# Recognizing a mixed surface on a Pseudomonas acetyltransferase

A surface that intermingles oily and charged groups poses a double problem: a binder must cover the nonpolar patches while offering partners to any polar groups it takes away from water. This site on a GNAT family N-acetyltransferase from Pseudomonas is such a surface, assembled from a short helix, neighboring strands and loops. The binder is an 84-residue helical miniprotein. All structures and outcomes here are computed, and none has been checked by experiment.

Target sequence: MSHDALACEHWVESLKDGSHVLVRPLRPEDREREVEFIRSLSPETRHFFCTIKEVSPTLLDHRMKVDYKTKMAYVALVYRDGELVEIGISRYAAAEDAGVCEFAVTLADGWDEPGLGEVLLRHLIDSAHDNGCKRMCSIDAVANLRMQRQARELRFSGR

Starting binder: GLSHRFDPEEDLRQLLIIAGLIRGGFRYRAKERLAMLFPDASARVIDEIFREAREAARLRSARARRRALERLRDEAREMLLADQ

Here is the predicted structure of the unmutated complex.
Amino acid sequence: MSHDALACEHWVESLKDGSHVLVRPLRPEDREREVEFIRSLSPETRHFFCTIKEVSPTLLDHRMKVDYKTKMAYVALVYRDGELVEIGISRYAAAEDAGVCEFAVTLADGWDEPGLGEVLLRHLIDSAHDNGCKRMCSIDAVANLRMQRQARELRFSGR
Amino acid sequence: GLSHRFDPEEDLRQLLIIAGLIRGGFRYRAKERLAMLFPDASARVIDEIFREAREAARLRSARARRRALERLRDEAREMLLADQ
Repeated sequence: MSHDALACEHWVESLKDGSHVLVRPLRPEDREREVEFIRSLSPETRHFFCTIKEVSPTLLDHRMKVDYKTKMAYVALVYRDGELVEIGISRYAAAEDAGVCEFAVTLADGWDEPGLGEVLLRHLIDSAHDNGCKRMCSIDAVANLRMQRQARELRFSGR
Repeated sequence: GLSHRFDPEEDLRQLLIIAGLIRGGFRYRAKERLAMLFPDASARVIDEIFREAREAARLRSARARRRALERLRDEAREMLLADQ
């Protein structure tokens, strides 16, 4: 799938509590949404990141840089008062070992219960598989043991 | 002002963690953490520090890695001051 076709993809997903969220690949226009999302995370949610009150341009550039093949991200968005607000993101980056990717899923507080993490991870795994990833690893030990099990199960499904 | 205060022991501790992430295969996450450690650094400076951190992470001896990262910590401070 070309970069242009992939960048146009989007889904409206229904969550377990009946809410609807827009899911799509990260785009450059999400830059300010990503800043606000990072700023909104509690320390419990951002296990690795320590508290960040100031999102540097360099950190933001690193997080926004995706090529939809070796680095990929999916954002979840909802409307709040006429504006799209980012409430979750899943991302992967190819590792040095062939066929291995590192991944992360990060959710705004309260969005884990309706199953947003599974939705974001499913989209991410599908893209990783299509782009040649055979194994996905995460150092996020904590909040999403179910997601880690799901990723492990998928790397044993086909060849 | 500057969000990062120079703290040579904490900066070294963070660089050791970053090198450990690199050795574990988590280069993307390691670069994220480096950008957080030096929030006033330009992308050019972060890329240079990260390249040196990757070289240090390849050293087999833990003592050699620590000494290389001590030097990198001091060099990074000079790069940050010069980049102002």

At the outset, binder L21 and R29 rest on target I139, while binder F26 lies against target E102, C137, S138 and I139. From the binder's second helix, Y28, K31 and E32 meet target H62, and E32 also forms salt bridges with target R63 and R91. Binder A35 and M36 cover target L59, and the backbones of binder A41 and A43 hydrogen-bond to target T58.

Each step mutates the binder and is compared with the template, the best design up to that point.

## The strand face and the target helix

Step 1 is F26L, under which predicted binding is worse. The phenylalanine, in the loop before the second helix, spreads across target E102 and the stretch from C137 to I139, whereas the leucine variant finds no reliable placement. A smaller, branched side chain probably cannot replace the broad face of the ring. The template keeps F26.

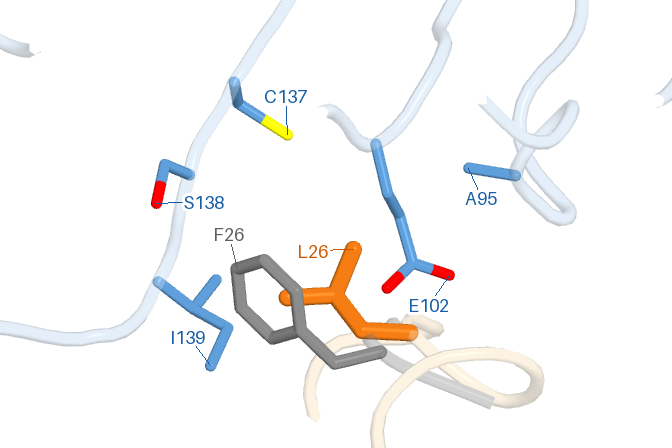
F26L beside target A95, E102, C137, S138 and I139, with the old side chain gray, the new one orange and target residues blue. Each close-up shows one of several predicted models, with close polar atoms joined by dashes; the description keeps to bonds found in a majority of the models.

Step 2 introduces K31Y, and according to the prediction this variant binds far better than the template. Both residues lie against target H62, but an aromatic ring plausibly offers the histidine a wider, more rigid surface than a flexible lysine does. Nearby, binder R27 gains a backbone hydrogen bond to target E102, while binder Y28 gives up its hydrogen bonds to H62 and its packing on E102. K31Y enters the template.

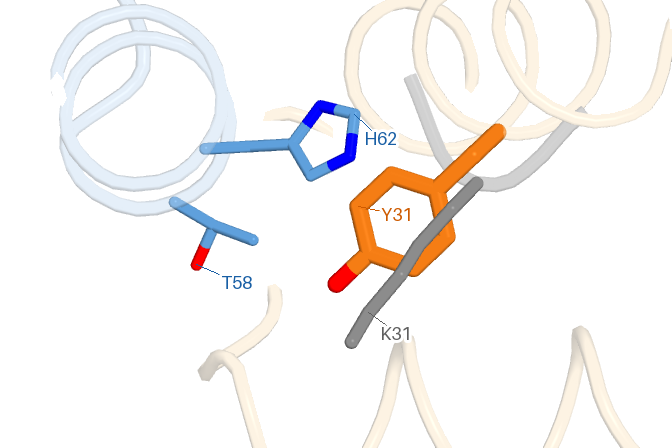
K31Y with target T58 and H62.

In step 3, A62P is weighed against the template, and its computed binding is judged equivalent. This position in the binder's fourth helix has no lasting target contact as either residue. Although binder M36 picks up contact with target C50, no benefit follows, and the proline is not retained.

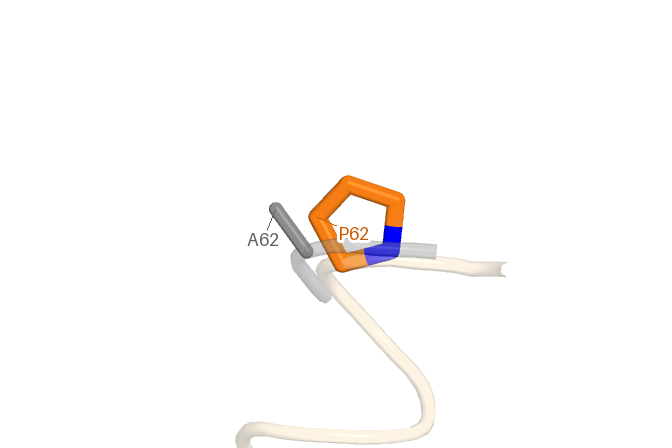
A62P, with no target residue close enough to draw.

Step 4, R29A, leaves the modelled binder holding the target about as tightly as before. Shortening this second-helix side chain removes its contact with target I139 but preserves the backbone hydrogen bond to target E102. Binder Y28 gains packing on E102, and binder E32 on target H62. The arginine appears dispensable, but the template stays unchanged.

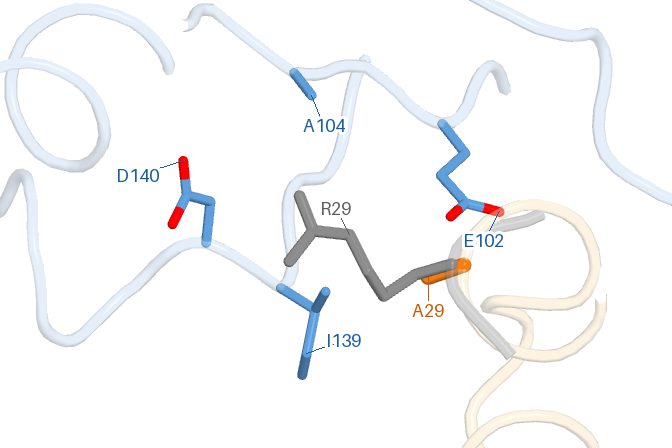
R29A with target E102, A104, I139 and D140.

Step 5 combines R29A+A41G+A53V, and the predicted effect is to improve binding. Binder A29 keeps its backbone bond to target E102, G41 keeps the loop's backbone bond to target T58, and V53 in the third helix makes no steady contact. Binder E32 gains packing on target H62, while binder Y28 loses its hydrogen bond and packing with target R91. Since R29A alone is neutral, the gain presumably involves A41G, A53V or the combination, though the contacts do not reveal how. All three are carried forward.

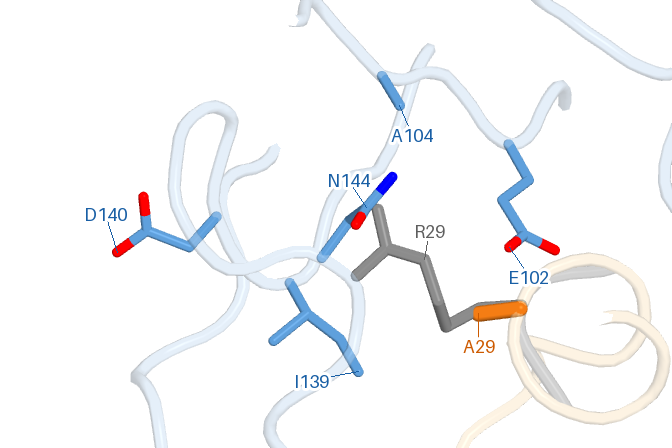
R29A with target E102, A104, I139, D140 and N144.

In step 6, the D83E variant shows essentially unchanged predicted binding. The mutation lengthens an acidic side chain near the binder's C terminus, clear of the target in both forms. The template keeps D83.

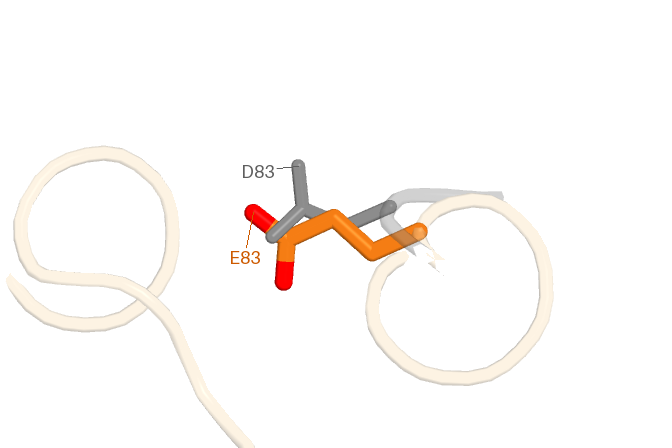
D83E, with no target residue in drawing range.

Step 7 makes Y28V+E32S+S42T, under which modelled binding is far worse. In the template, binder Y28 packs against target K71 and A93, binder E32 pairs with target R63 and R91, and loop residue S42 only grazes target T58. The variant has no dependable docked arrangement. Removing a large ring and a complementary charge together is a likely cause, but the individual costs cannot be separated. The set is discarded.

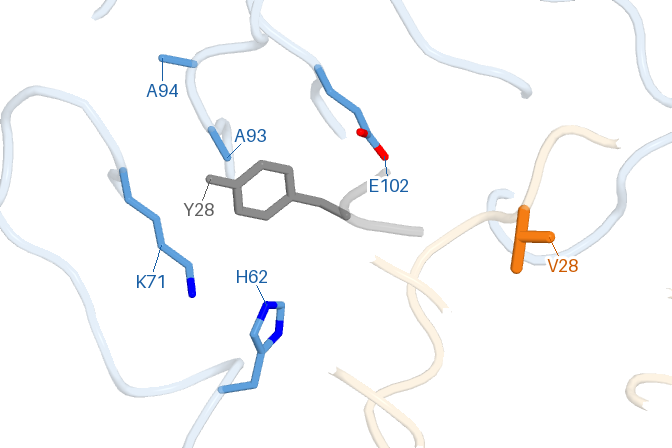
Y28V, with the variant overlaid on the template's pose, near target H62, K71, A93, A94 and E102.

## The binder's outer scaffold

Step 8 tests R60P, which is predicted to bind no differently from the template. Neither residue engages the target from this loop between the third and fourth helices, so the lost charge has no interface partner to miss. R60 remains.

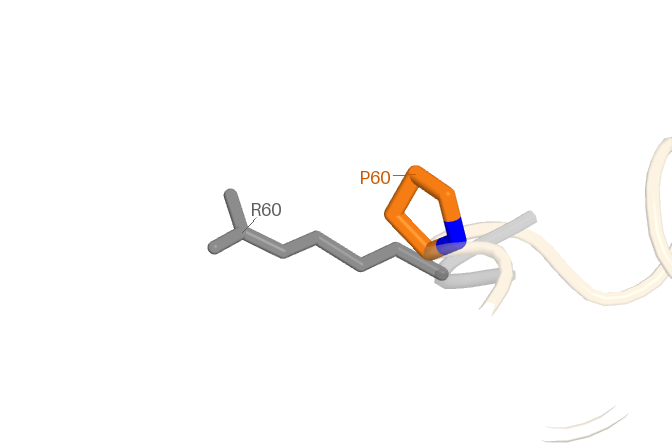
R60P, with no target residue near enough to show.

Step 9 sets E55A against the template, and computed binding again comes out equivalent. Neither the glutamate nor the alanine reaches the target from the third helix, although neighboring binder R54 starts out paired with target E96. The mutation is not adopted.

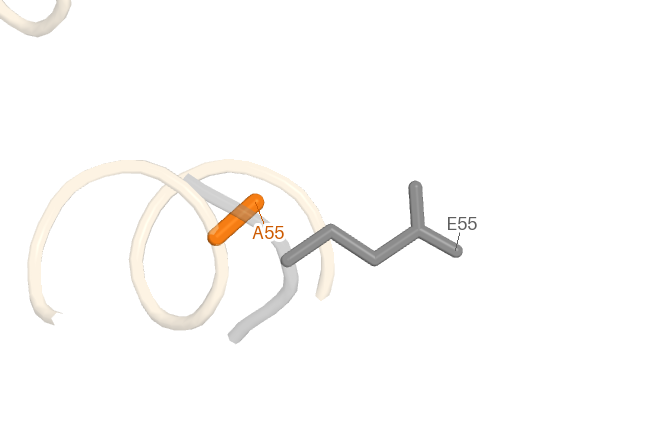
E55A, with no target residue close enough to appear.

## The second helix and its flanks

Step 10, Y28F+Y31K+A43S, makes the binder hold the target far less tightly in the model. Binder F28 keeps the backbone bond to target E102 and contact with A93, trading target K71 for packing on R91 and E102. Binder K31 still touches target H62, and binder S43 preserves the backbone bond to target T58. Y31K reverses the large gain of step 2 and is the natural suspect, although the other two mutations may contribute. None is kept.

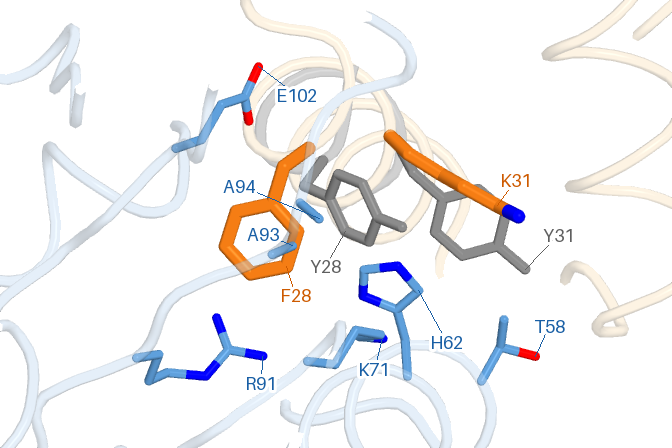
Y28F and Y31K with target T58, H62, K71, R91, A93, A94 and E102.

Step 11 brings in G20E, whose predicted effect on binding is essentially nil. Neither residue makes steady target contact from the first helix. Target I139 exchanges binder L21 for A29 as a partner, and binder R33 gains contact with target F48, changes that may offset each other. The template retains G20.

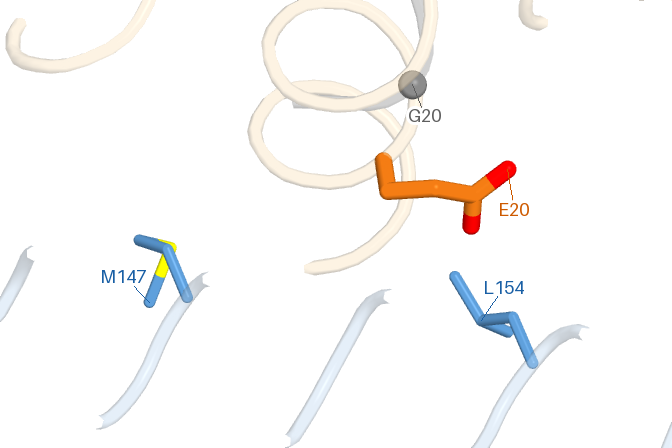
G20E with target M147 and L154.

In step 12, the P39D variant shows reduced predicted binding. The proline, in the loop after the second helix, brushes target S56 and P57. The aspartate brushes only S56, and the binder shifts on the target. So light a contact seems too little to explain the loss, which may instead reflect proline's restraint on the loop's shape. P39 stays.

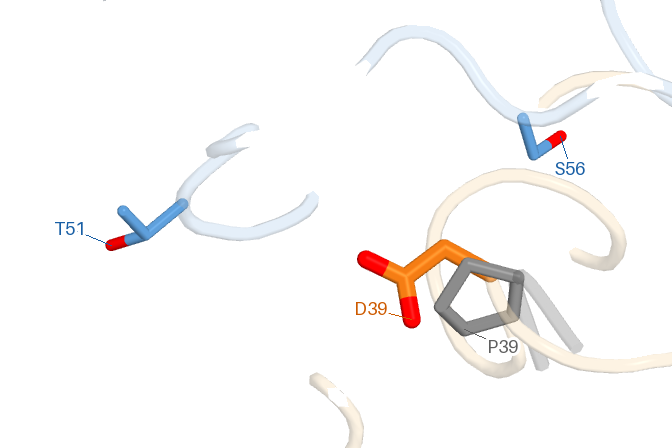
P39D with target T51 and S56.

Step 13 is G24R, under which computed binding is better. Neither residue, at the end of the first helix, contacts the target steadily. Binder Y28 regains its hydrogen bond and packing with target R91, while binder E32 loses packing on target H62 and binder M36 on target I52. The benefit seems indirect, perhaps through the shape of the turn leading to F26. The R91 contacts are an uncertain explanation, since step 5 improves while losing them. G24R joins the template.

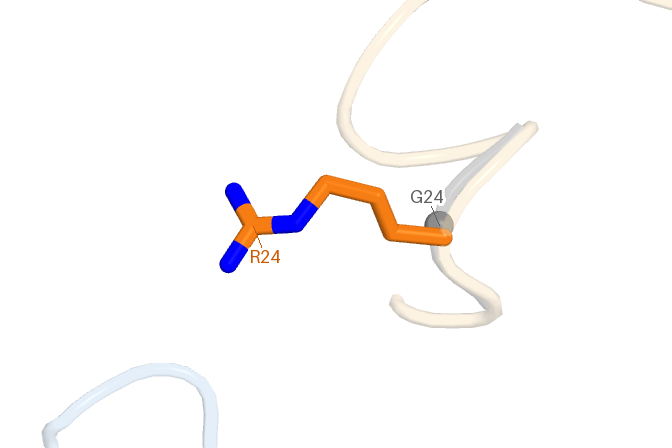
G24R, with no target residue within drawing distance.

Step 14 combines M36H+P39K+G41D, and the prediction has it binding far worse than the template. Binder M36 fits against a largely nonpolar cluster of target F49, C50 and L59. The histidine leaves that cluster for target T51 and I52, hydrogen-bonding to the T51 backbone. Binder K39 only skims target E54 and S56, binder D41 keeps the backbone bond to target T58, and binder Y28 loses packing on target R91. Lost hydrophobic cover and removal of the loop proline are both plausible causes, but no single mutation can be blamed. The template is unchanged.

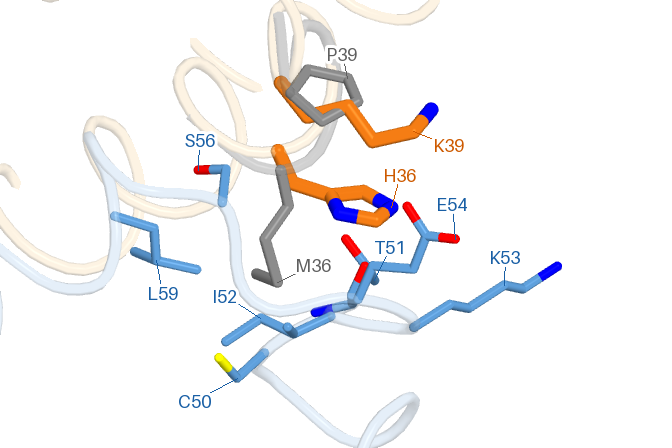
M36H and P39K with target C50, T51, I52, K53, E54, S56 and L59.

## The arginine pair and the neighboring patch

In step 15, E32D is compared with the template, and its predicted binding is judged about equal. The shorter acid still touches target L59 and pairs with R63. It loses the salt bridge to target R91 but gains a hydrogen bond to target H62, while binder M36 loses contact with target C50. One salt bridge with an added hydrogen bond apparently serves about as well as two bridges. The template keeps E32.

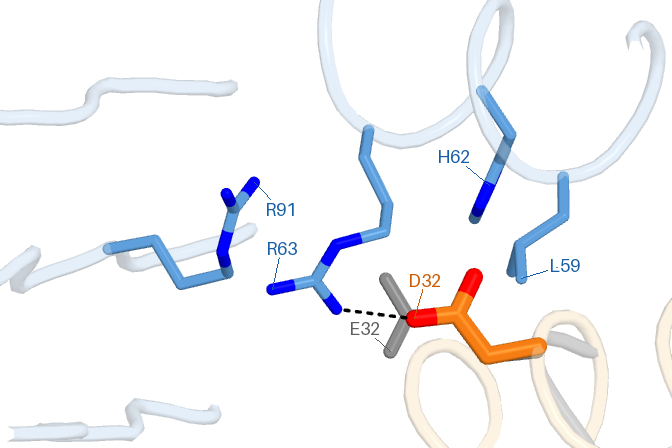
E32D with target L59, H62, R63 and R91.

Step 16, S3D+H4W+L37D, loosens the binder's modelled hold on the target. Binder positions 3 and 4 remain clear of the interface. At the end of the second helix, L37 has no steady target contact, whereas D37 just reaches target C50, and binder M36 loses its own contact there. A charge beside this nonpolar patch could be unwelcome, or the leucine could support the binder's fold, but the three mutations are not tested separately. All are dropped.

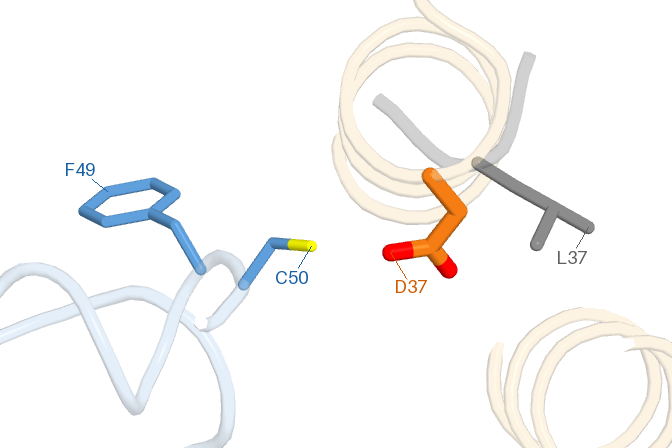
L37D with target F49 and C50.

Step 17 tries E32R, and its predicted effect is to reduce binding sharply. The glutamate rests on target L59 and pairs with target R63 and R91, while the arginine variant settles into no convincing pose. Charge reversal would both remove those salt bridges and set a positive group against two others. It is not adopted.

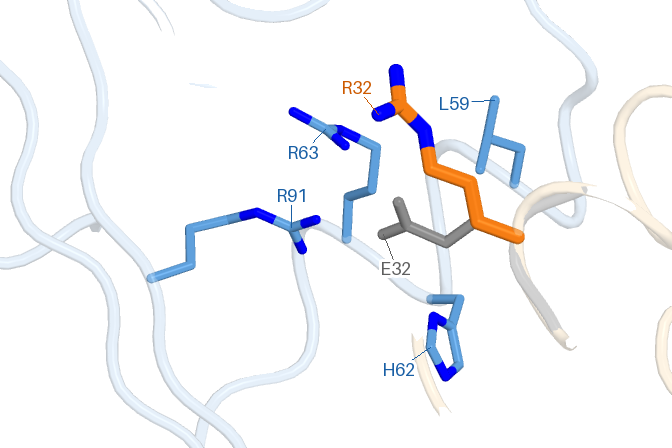
E32R, superimposed on the template's pose, with target L59, H62, R63 and R91.

In step 18, the E32W variant shows greatly reduced predicted binding, again without a reliable pose. Tryptophan might cover target L59, but it cannot balance the charge of target R63 and R91, and its bulk may crowd them. Together with the tolerated aspartate, this suggests that the position needs a compact acid, and that avoiding repulsion is not enough. E32 remains.

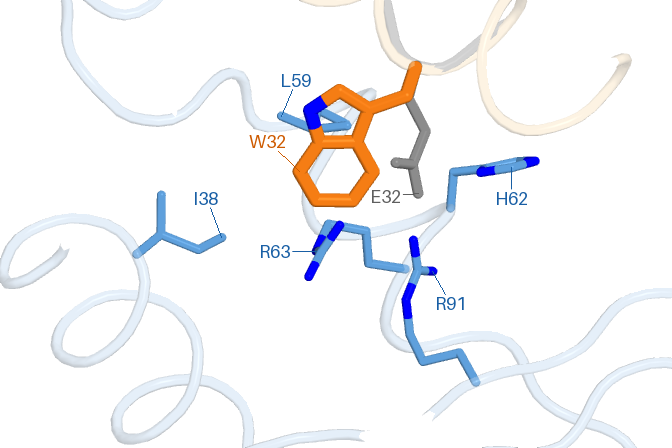
E32W, superimposed on the template's pose, with target I38, L59, H62, R63 and R91.

## The interface as a whole

The best design is the template from step 13, carrying G24R+R29A+K31Y+A41G+A53V. It is predicted to bind far better than the starting binder, and its interface is modelled with confidence.

Final binder: GLSHRFDPEEDLRQLLIIAGLIRRGFRYAAYERLAMLFPDGSARVIDEIFREVREAARLRSARARRRALERLRDEAREMLLADQ

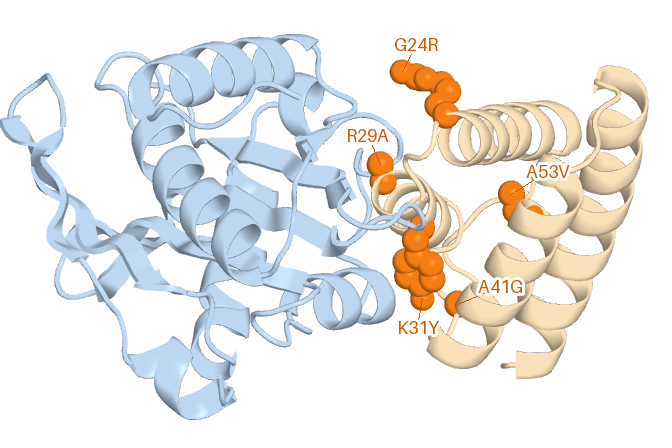
The whole final complex, with the target pale blue, the binder pale orange and side chains that differ from the start as orange spheres.

The predictions favor an interface carried by the binder's second helix and the loop before it. They prefer phenylalanine to leucine at binder position 26, over target C137 to I139, and strongly prefer tyrosine to lysine at position 31, against target H62. Binder position 32 calls for an acid, glutamate or aspartate, facing target R63 and R91. Binder Y28, against target K71, R91 and A93, and binder M36, against target F49, C50 and L59, also look worth preserving, though both are changed only alongside other mutations.

Backbone hydrogen bonds to target E102 and T58 complete the fit, and binder position 29 supplies its bond with only an alanine. Around this core, the predictions favor arginine at binder position 24, proline at 39, and G41 and V53 as part of a set, while single changes at 20, 55, 60, 62 and 83 make little difference. What they warn against is a positive or bulky aromatic residue opposite the arginine pair, loss of the rings at binder positions 26 and 31, and, more tentatively, polar or charged replacements along the target's nonpolar patch.